The starting design is a 94-residue minibinder modelled against a DUF5412 family protein from Bacillales. Its structures are predictions, and every verdict on whether a swap strengthens, weakens or maintains binding comes from computation, not measurement.

Target sequence: MSIQAGYNKYFFTFNDDEGEFYKGPVNSPTDKYTANAYYMPYGGAAGGVKLWVEISYKDEDDQTKTVYYSEANSNFSMKWTNEATLHIKNEEPRFPKSNRSIKLNVENEIYHDRGLACQSWLMKSEYETCYQK

Starting design: MNIFMRIILKILKNSSLETVKEALQPFEEYYFEVKEEFEENGYFYKKKNKNDDDEKIITFEELQELSSFRKQLIVLLMKKQPAEDSEEEKEKKQ

In silico complex, binder last:
């Protein structure tokens, strides 16, 4: 294992990623939260497209936090199912194994499909529950 | 990525979001079928033998070309999605 790989396991954070705007803004029912999605192609010919969702917290001076980070599928949407719960659809309907859809309480839950955010020591204060695929 | 895939992408760049989604769907059916075969059998490369008895064997190079093409289609779809924000805005205010 390289020193760099070990470093990323403990110190990974979302703030290293910059991407292109994809979709949003999607406001929660009382406008306390706003969701925006971004994407970034990676890895050349053999790579893929990463997709993430940032939440703006109006009660916290519009501070932003990434709550969802995943490989992108072709059917994507964001819909608030109640004030704090965002349903993120990220699926290929005919290929359930690629499905990365989830409902997240944006106050205390995050998702990272490969689990890097769930393993990272620096990320532990950012969530109560971290999901991975 | 081969020249036919490049021509298709060039055509789709000037097409509607719906047309891109319609083109993407059958391609992804093939792509995920190929990808599942490789994942189940491991990364597998088989040189083509004499004709006659050849079954179609998916090479690693073919998977890379399909993956690159899918990546470009997903990027194209994502670039066309910002127009949908106006429709979402209208729905939320109703």
């Amino acid at each position: 294992m390289s020193i760099q790989a070990g470093y990323n396991k403990y110190f990974f954070t979302f703030n290293d990623d910059e991407g292109e705007f994809y979709k949003g803004p999607v406001n929660s029912p009382t406008d306390k939260y706003t969701a925006n999605a971004y994407y970034m192609p990676y890895g050349g010919a053999a790579g893929g497209v990463k997709l993430w969702v940032e939440i703006s917290y109006k009660d916290e001076d519009d501070q932003t936090k990434t709550v969802y980070y995943s490989e992108a599928n072709s059917n994507f949407s964001m819909k608030w199912t109640n004030e704090a719960t965002l349903h993120i659809k990220n699926e290929e309907p005919r290929f359930p194994k690629s499905n990365r859809s989830i409902k997240l309480n944006v106050e205390n839950e995050i998702y990272h499909d490969r689990g890097l955010a769930c393993q990272s020591w620096l990320m532990k204060s950012e969530y109560e529950t971290c999901y991975q695929k | 990525m081969n020249i036919f895939m490049r021509i298709i992408l060039k055509i789709l760049k000037n097409s509607s979001l719906e047309t891109v989604k319609e083109a993407l769907q059958p391609f992804e059916e093939y792509y995920f079928e190929v990808k599942e075969e490789f994942e189940e059998n491991g990364y597998f490369y088989k040189k083509k033998n004499k004709n006659d008895d050849d079954e179609k064997i998916i090479t690693f190079e073919e998977l890379q070309e399909l993956s690159s093409f899918r990546k470009q289609l997903i990027v194209l779809l994502m670039k066309k999605q910002p127009a949908e924000d106006s429709e979402e805005e209208k729905e939320k205010k109703q």

The binder presents its second and third helices. Helix 2 lies along the target's loop from Glu92 to Phe95 and forms salt bridges with the target's Arg94 and Lys97. Helix 3 runs from the target's glycine-rich loop around Ala45 to a strand surface bearing Tyr22, Tyr39 and Val49. Each variant is built on and compared with the reference, the best design so far.

## Variant 1: S68W, R70S, M78I

Ser68 rests on the target's Ala45, Arg70 bonds to its Glu92 and Ala72 backbone, and Met78 lies against its Tyr22, Tyr39 and Val49. With these three swaps, predicted binding goes down. No reliable pose emerges, so added bulk, lost charge and a shorter, branched side chain all remain possible causes.

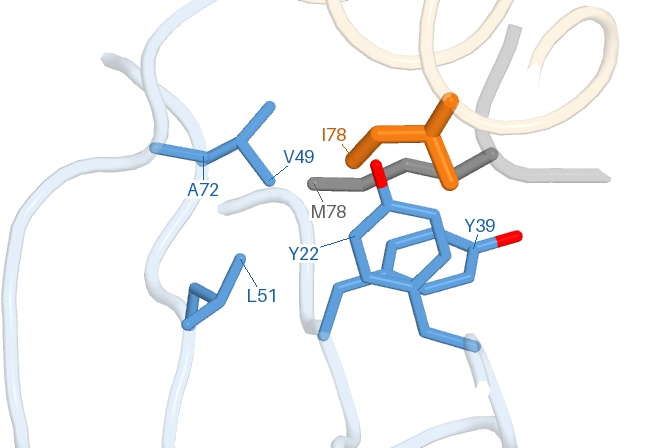
M78I beside the target's Tyr22, Tyr39 and Val49, with the old side chain gray, the new one orange and target residues blue. Here and below, any dashes link polar atoms that lie close in one sampled model; the text follows the consensus of the predictions, so the two can differ.

## Variant 2: F32P, M78L

Phe32 contacts the target's Glu92, Phe95 and Ser98, while Met78 covers its tyrosine patch. For this pair, the model expects binding to fall. The binder's placement is uncertain. Proline removes the ring and probably disturbs helix 2, so leucine cannot be judged separately.

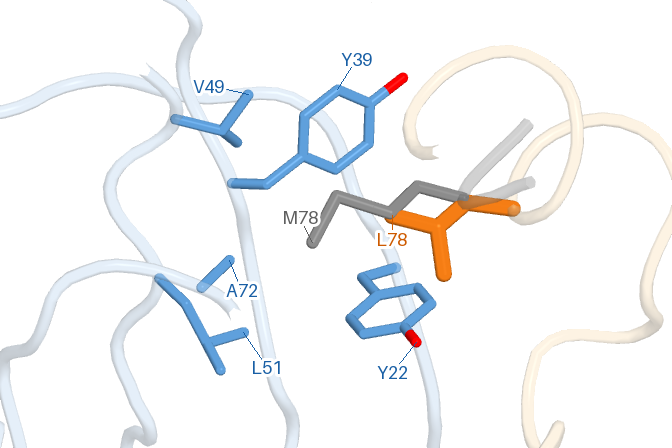
M78L, laid onto the earlier design's pose, near the target's Tyr22, Tyr39 and Val49.

## Variant 3: Q25W, K79R

Gln25 leans on the target's Arg94, and Lys79 grazes its Tyr39. These swaps decrease the binder's predicted affinity. There is no dependable pose to explain why, though the bulky tryptophan is the more drastic change.

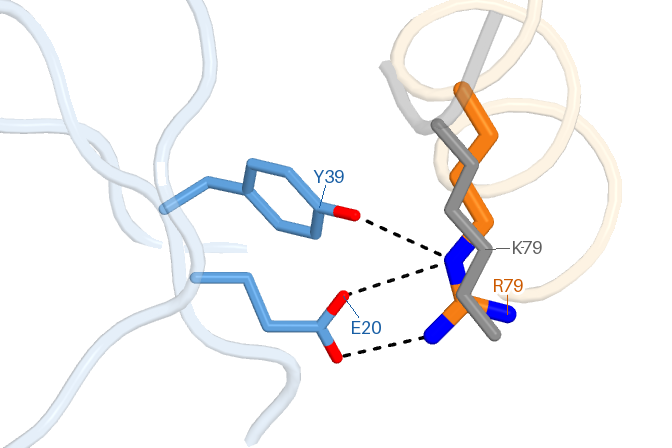
K79R with the target's Glu20 and Tyr39.

## Variant 4: S67T, M78F

Ser67 skims the target's Ala45 and Gly47, and Met78 meets its Tyr22, Tyr39 and Val49. Placed in the reference, the pair appears favorable to predicted binding, and both swaps carry forward.

Phe78 keeps both tyrosines and reaches the target's Leu51 and Ala72 in place of Val49, while Thr67 stays peripheral. A broad ring plausibly fills this hydrophobic patch better than methionine, although neither swap is tested alone.

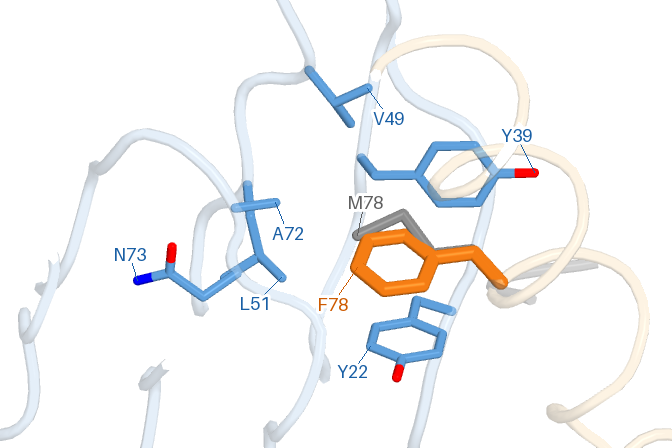
M78F among the target's Tyr22, Tyr39, Leu51 and Ala72.

## Variant 5: F32W, T67Y

Phe32 sits against the target's Glu92, Phe95 and Ser98, and Thr67 brushes its glycine-rich loop. Predicted binding stays about level, and the reference stands.

Trp32 spreads to the target's Glu71 and Arg100 and hydrogen-bonds to its Asn73, while Tyr67 meets its Ala46. Binder Arg70 switches its salt bridge from the target's Glu92 to Glu71, and binder Glu29 loses its bridge to Arg94. Gains and losses may cancel.

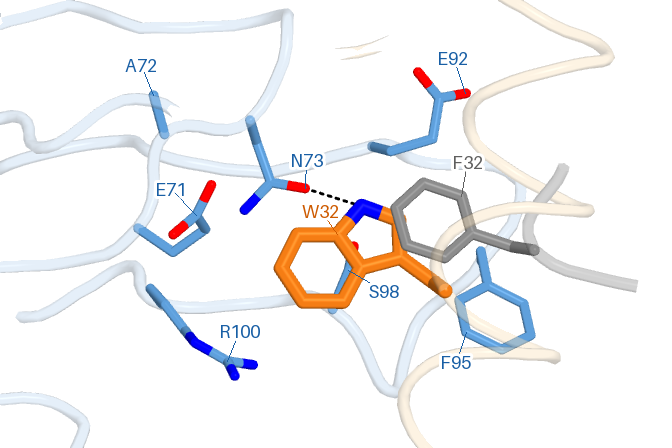
F32W with the target's Glu71, Asn73, Phe95, Ser98 and Arg100.

## Variant 6: F32A, K71F

Phe32 adjoins the target's Phe95. Lys71 lies across the target's Pro41, Gly48 and Val49 and hydrogen-bonds to its Tyr42 and Gly44 backbone. The model expects binding to fall sharply and cannot place the binder with confidence. Both helices probably lose an anchor, since alanine offers little surface and a phenyl ring cannot replace lysine's hydrogen bonds.

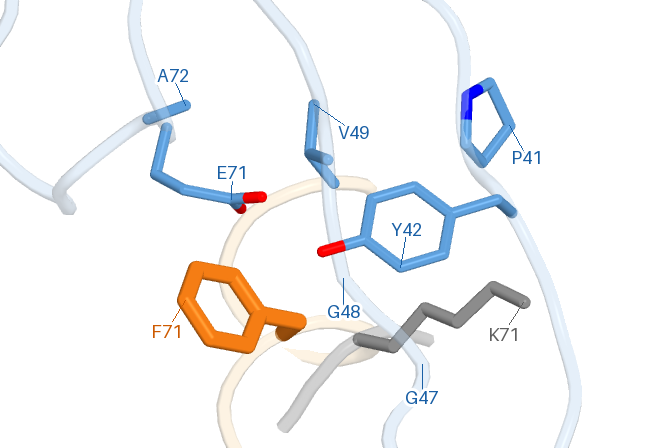
K71F near the target's Pro41, Tyr42, Gly48 and Val49.

## Variant 7: F32Y, P82A

Phe32 again starts against the target's Glu92, Phe95 and Ser98, while Pro82 has no lasting contact. The pair increases predicted affinity and joins the reference.

Tyr32 keeps the target's Phe95 and Ser98 and hydrogen-bonds to its Asn73. Ala82 lightly meets the target's Phe21 and Tyr22. Tryptophan made an Asn73 bond too without a net gain, so the benefit may come partly from tyrosine's smaller size or from removing a proline from helix 3.

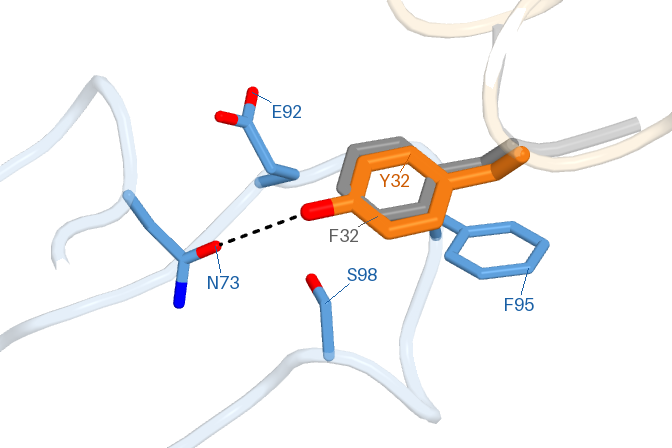
F32Y with the target's Asn73, Glu92, Phe95 and Ser98.

## Variant 8: E28N, I74Q

Glu28 presses against the target's like-charged Glu92, and Ile74 rests on its Val49 and Ser74. In the model these swaps are favorable to binding, and both are kept.

Asn28 turns a likely repulsion into a hydrogen bond with Glu92. Gln74 retains Val49, adds the target's Ala72 and bonds to its Asn73 backbone. Binder Gln25 also gains bonds to the target's Ser74 and Asn75, though binder residues 32 and 71 give up some packing. Neutral amides seem well matched to this polar stretch.

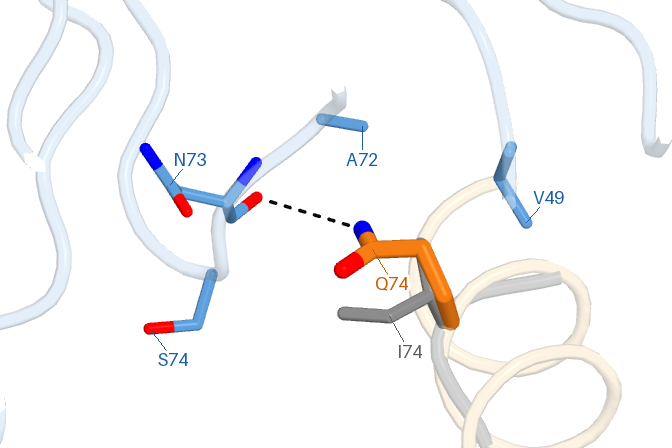
I74Q beside the target's Val49, Ala72, Asn73 and Ser74.

## Variant 9: K71F, F78Y

Lys71 now bonds to the target's Tyr42 and Gly43 backbone, and Phe78 nestles among its Tyr22, Tyr39, Val49, Leu51 and Ala72. Predicted binding drops steeply, with no trustworthy pose. This repeat of K71F suggests that the loop needs a hydrogen-bond donor, but the added hydroxyl at 78 could also be responsible.

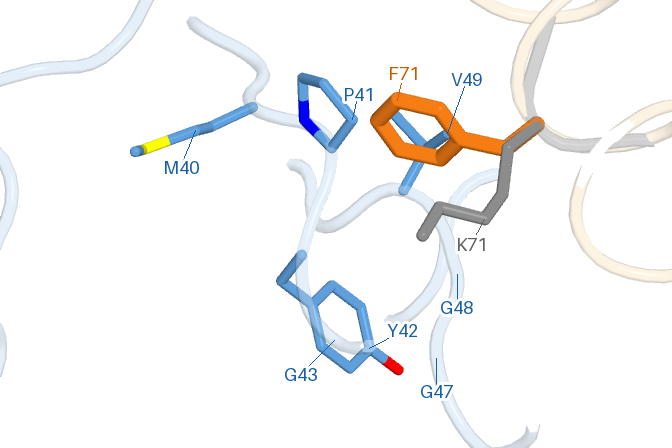
K71F, laid onto the earlier design's pose, near the target's Tyr42, Gly43, Gly48 and Val49.

## Variant 10: E29K, Q81E, S86A

Glu29 forms a salt bridge with the target's Arg94, Gln81 touches its Tyr22, and Ser86 has no steady partner. The model expects binding to rise, and all three swaps enter the reference.

Glu81 adds a hydrogen bond to Tyr22, plausibly because a carboxylate is a good acceptor. Lys29 still lies against Arg94 without the bridge, and Ala86 has no lasting contact. The contacts show no benefit from those two swaps, but the Arg94 bridge appears dispensable.

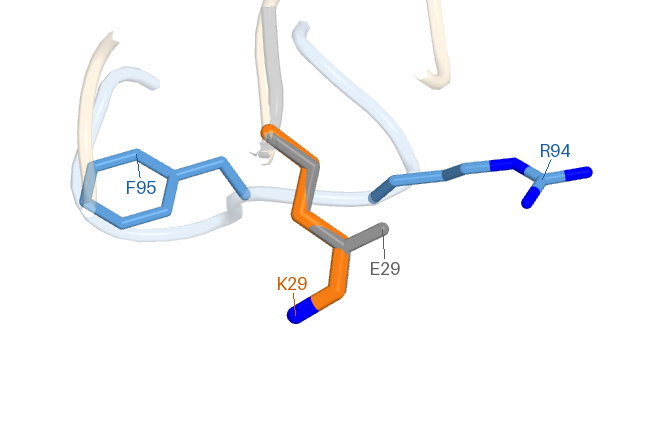
E29K with the target's Arg94 and Phe95.

## Variant 11: E33R, K71R

Glu33 leans on the target's Phe95, and Lys71 grips its Tyr42 and Gly43 backbone. These swaps leave predicted affinity essentially unaltered and are not kept.

Arg33 still meets Phe95. Arg71 bonds to the target's Gly44 backbone instead and lies across its Pro41, Gly48 and Val49. Either long, basic side chain seems able to serve this loop.

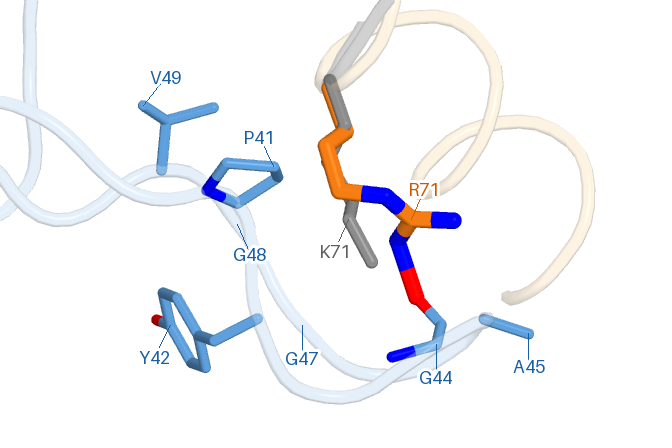
K71R with the target's Pro41, Gly44, Gly48 and Val49.

## Variant 12: F78Y, A82V

Phe78 fills the target's hydrophobic patch, and Ala82 grazes its Tyr22. The pair appears strongly unfavorable to predicted binding.

Tyr78 bonds to the target's Asn73 backbone but loses Val49, while Val82 sits more firmly on Tyr22. Binder residues 21, 24 and 25 lose contacts with the target's Ser74 and Asn75. Accommodating the hydroxyl may shift the binder. Both F78Y variants fare badly, though neither isolates it.

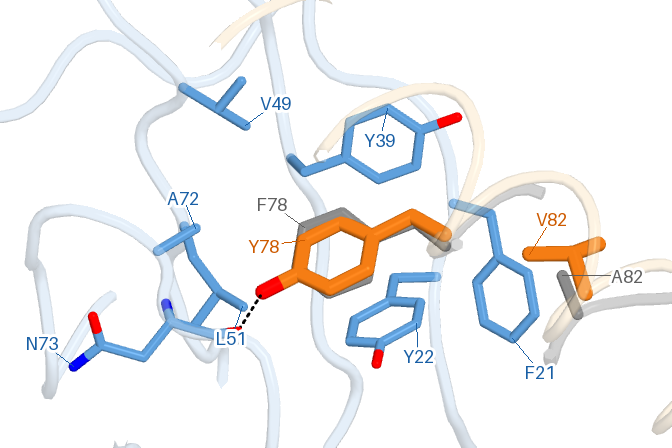
F78Y and A82V near the target's Tyr22, Tyr39, Val49 and Asn73.

## Variant 13: Q25S, E33W

Gln25 hydrogen-bonds to the target's Ser74 and Asn75 and touches its Pro93, while Glu33 meets its Phe95. With these swaps, predicted binding goes down.

Ser25 only brushes the target's Glu92 and Arg94, and Trp33 finds no stable partner. Binder Lys21, Thr67 and Lys71 also lose hydrogen bonds. Serine is probably too short to replace glutamine here.

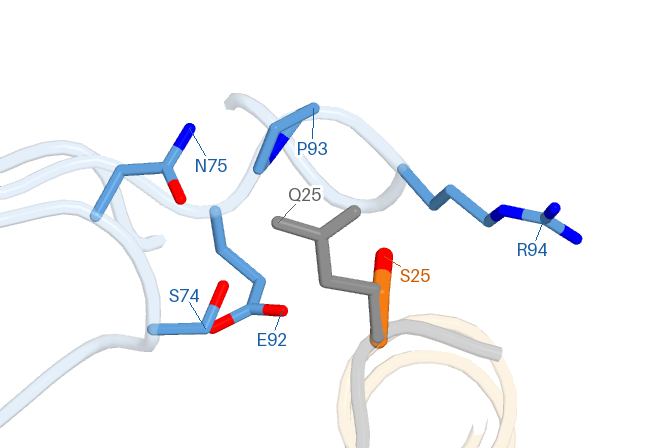
Q25S with the target's Ser74, Asn75, Glu92 and Arg94.

## Variant 14: L24I, A82I

Leu24 rests on the target's Ser74, and Ala82 sits at the edge of its Tyr22. The model expects binding to hold, so the reference stays.

Ile82 gains contact with Tyr22 while Ile24 draws away from Ser74. Helix 3 gains bonds to the target's backbone as helix 2 loses bonds to its Asn75, perhaps an even trade. Tolerance of a branched residue at 82 points further toward F78Y as the trouble in variant 12.

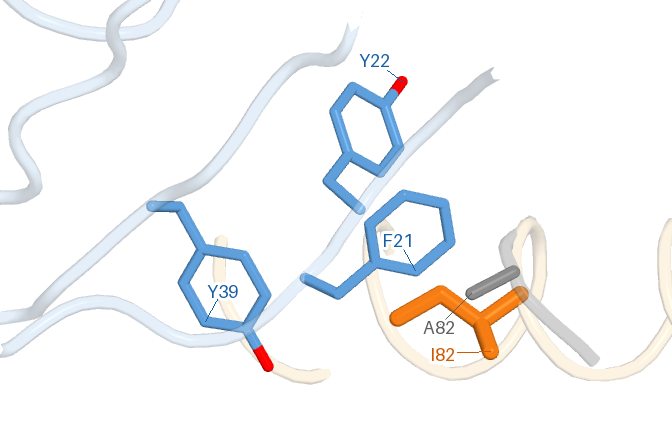
A82I beside the target's Phe21, Tyr22 and Tyr39.

## Variant 15: K21T, L24Y, R70F

Lys21 bonds to the target's Asn75, Leu24 touches its Ser74, and Arg70 now pairs with its Glu71. Together these swaps greatly decrease predicted affinity.

Tyr24 still reaches Ser74, but Thr21 and Phe70 have no persistent contacts, and binder Gln25 loses both Ser74 and Asn75. Stripping polar links from both helices probably outweighs the new bond from binder Gln74 to the target's Ala72 backbone.

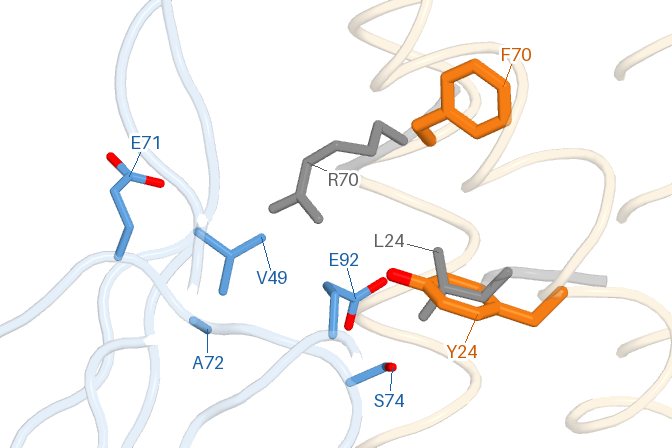
L24Y and R70F near the target's Glu71, Ala72 and Ser74.

## Variant 16: E33I, Q64H

Glu33 lies against the target's Phe95, and Gln64 against its Ala45. The pair seems inconsequential for predicted binding and is left behind. Ile33 and His64 keep the same partners, suggesting that these contacts depend little on charge or exact shape.

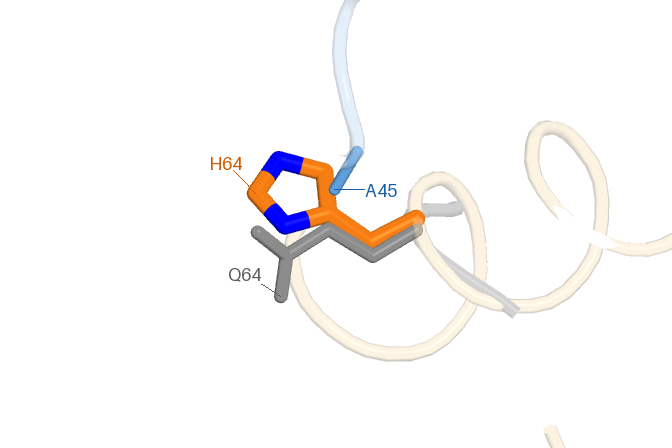
Q64H beside the target's Ala45.

## Variant 17: F60Y, T67I

Phe60 and Thr67 both contact the target's Ala45, with Thr67 also bonding to its backbone. Here predicted binding goes down.

Both new residues shift toward the target's Ala46, Tyr60 only faintly, and isoleucine cannot make the backbone bond. Helix 2 trades contacts at the target's Ser74 and Asn75 for others at Glu71 and Phe95. The lost bond may matter, though tyrosine was tolerated at 67 in an earlier reference.

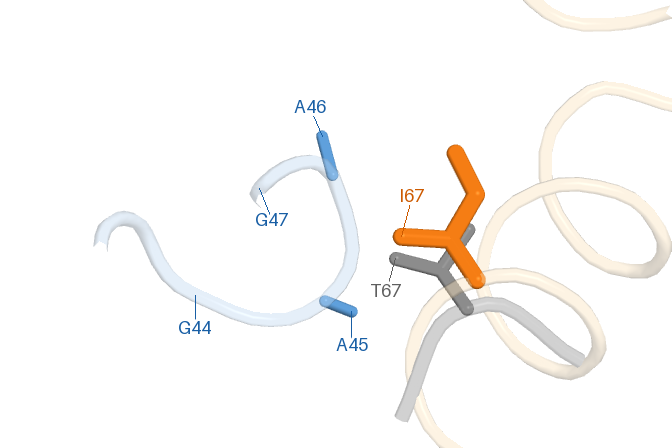
T67I along the target's Gly44, Ala45, Ala46 and Gly47.

## Variant 18: P26V, K71R

Pro26 touches the target's Arg94, and Lys71 bonds to its Tyr42 and Gly43 backbone. The model expects binding to hold, and the reference is unchanged.

Val26 keeps Arg94, and Arg71 keeps the Tyr42 bond. Binder Glu22 gains a salt bridge to Arg94 and binder Arg70 a bond to the target's Ala72 backbone, while bonds to its Asn75 disappear. Arginine again looks like a workable substitute at 71.

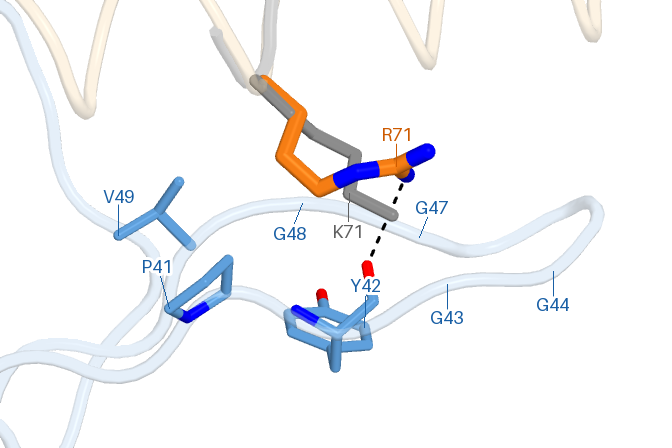
K71R with the target's Pro41, Tyr42, Gly48 and Val49.

## Variant 19: R70K, E81K

Arg70 forms a salt bridge with the target's Glu71, and Glu81 hydrogen-bonds to its Tyr22. The pair decreases predicted affinity.

Lys70 loses the bridge and only skims the target's Ala72. Lys81 remains on Tyr22 without the hydrogen bond and brings positive charge close to the target's Lys23. Shorter reach at 70 and repulsion at 81 could each contribute.

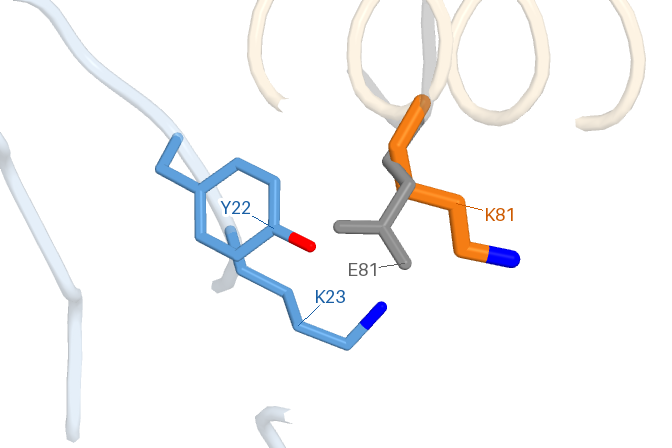
E81K with the target's Tyr22 and Lys23.

## What the target wants

The best design is variant 10, which carries E28N, E29K, F32Y, S67T, I74Q, M78F, Q81E, P82A and S86A. It has a confidently modelled interface and is predicted to bind far better than the start.

Final design: MNIFMRIILKILKNSSLETVKEALQPFNKYYYEVKEEFEENGYFYKKKNKNDDDEKIITFEELQELTSFRKQLQVLLFKKEAAEDAEEEKEKKQ

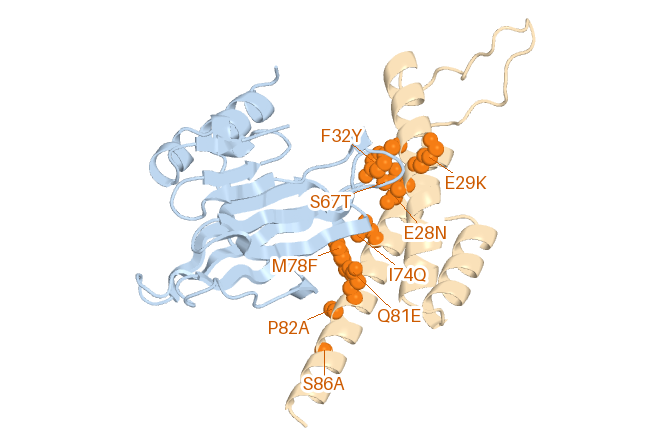
The whole final complex, with the target pale blue, the binder pale orange and side chains that differ from the start as orange spheres.

Because swaps always came in groups, each positional preference is an inference. On helix 3, the predictions favor phenylalanine at 78 for the patch around the target's Tyr22 and Tyr39, and lysine or arginine at 71 for its loop backbone. They also favor Thr67 by the target's Ala45, Arg70 toward its Glu71, and Gln74 by its Asn73. Acidic Glu81 and Asp85 suit the target's Tyr22 and Lys23.

On helix 2, the predictions favor an aromatic ring at 32 against the target's Phe95, neutral Asn28 beside its Glu92, and Lys21 and Gln25 reaching its Ser74 and Asn75. Binder Glu36 retains its bridge to the target's Lys97, while positions 26, 33, 64 and 82 accept some variety.

The models argue against phenylalanine at 71, tyrosine at 78, alanine or proline at 32, replacing Gln25 or Arg70, and placing like charges beside the target's Glu92 or Lys23.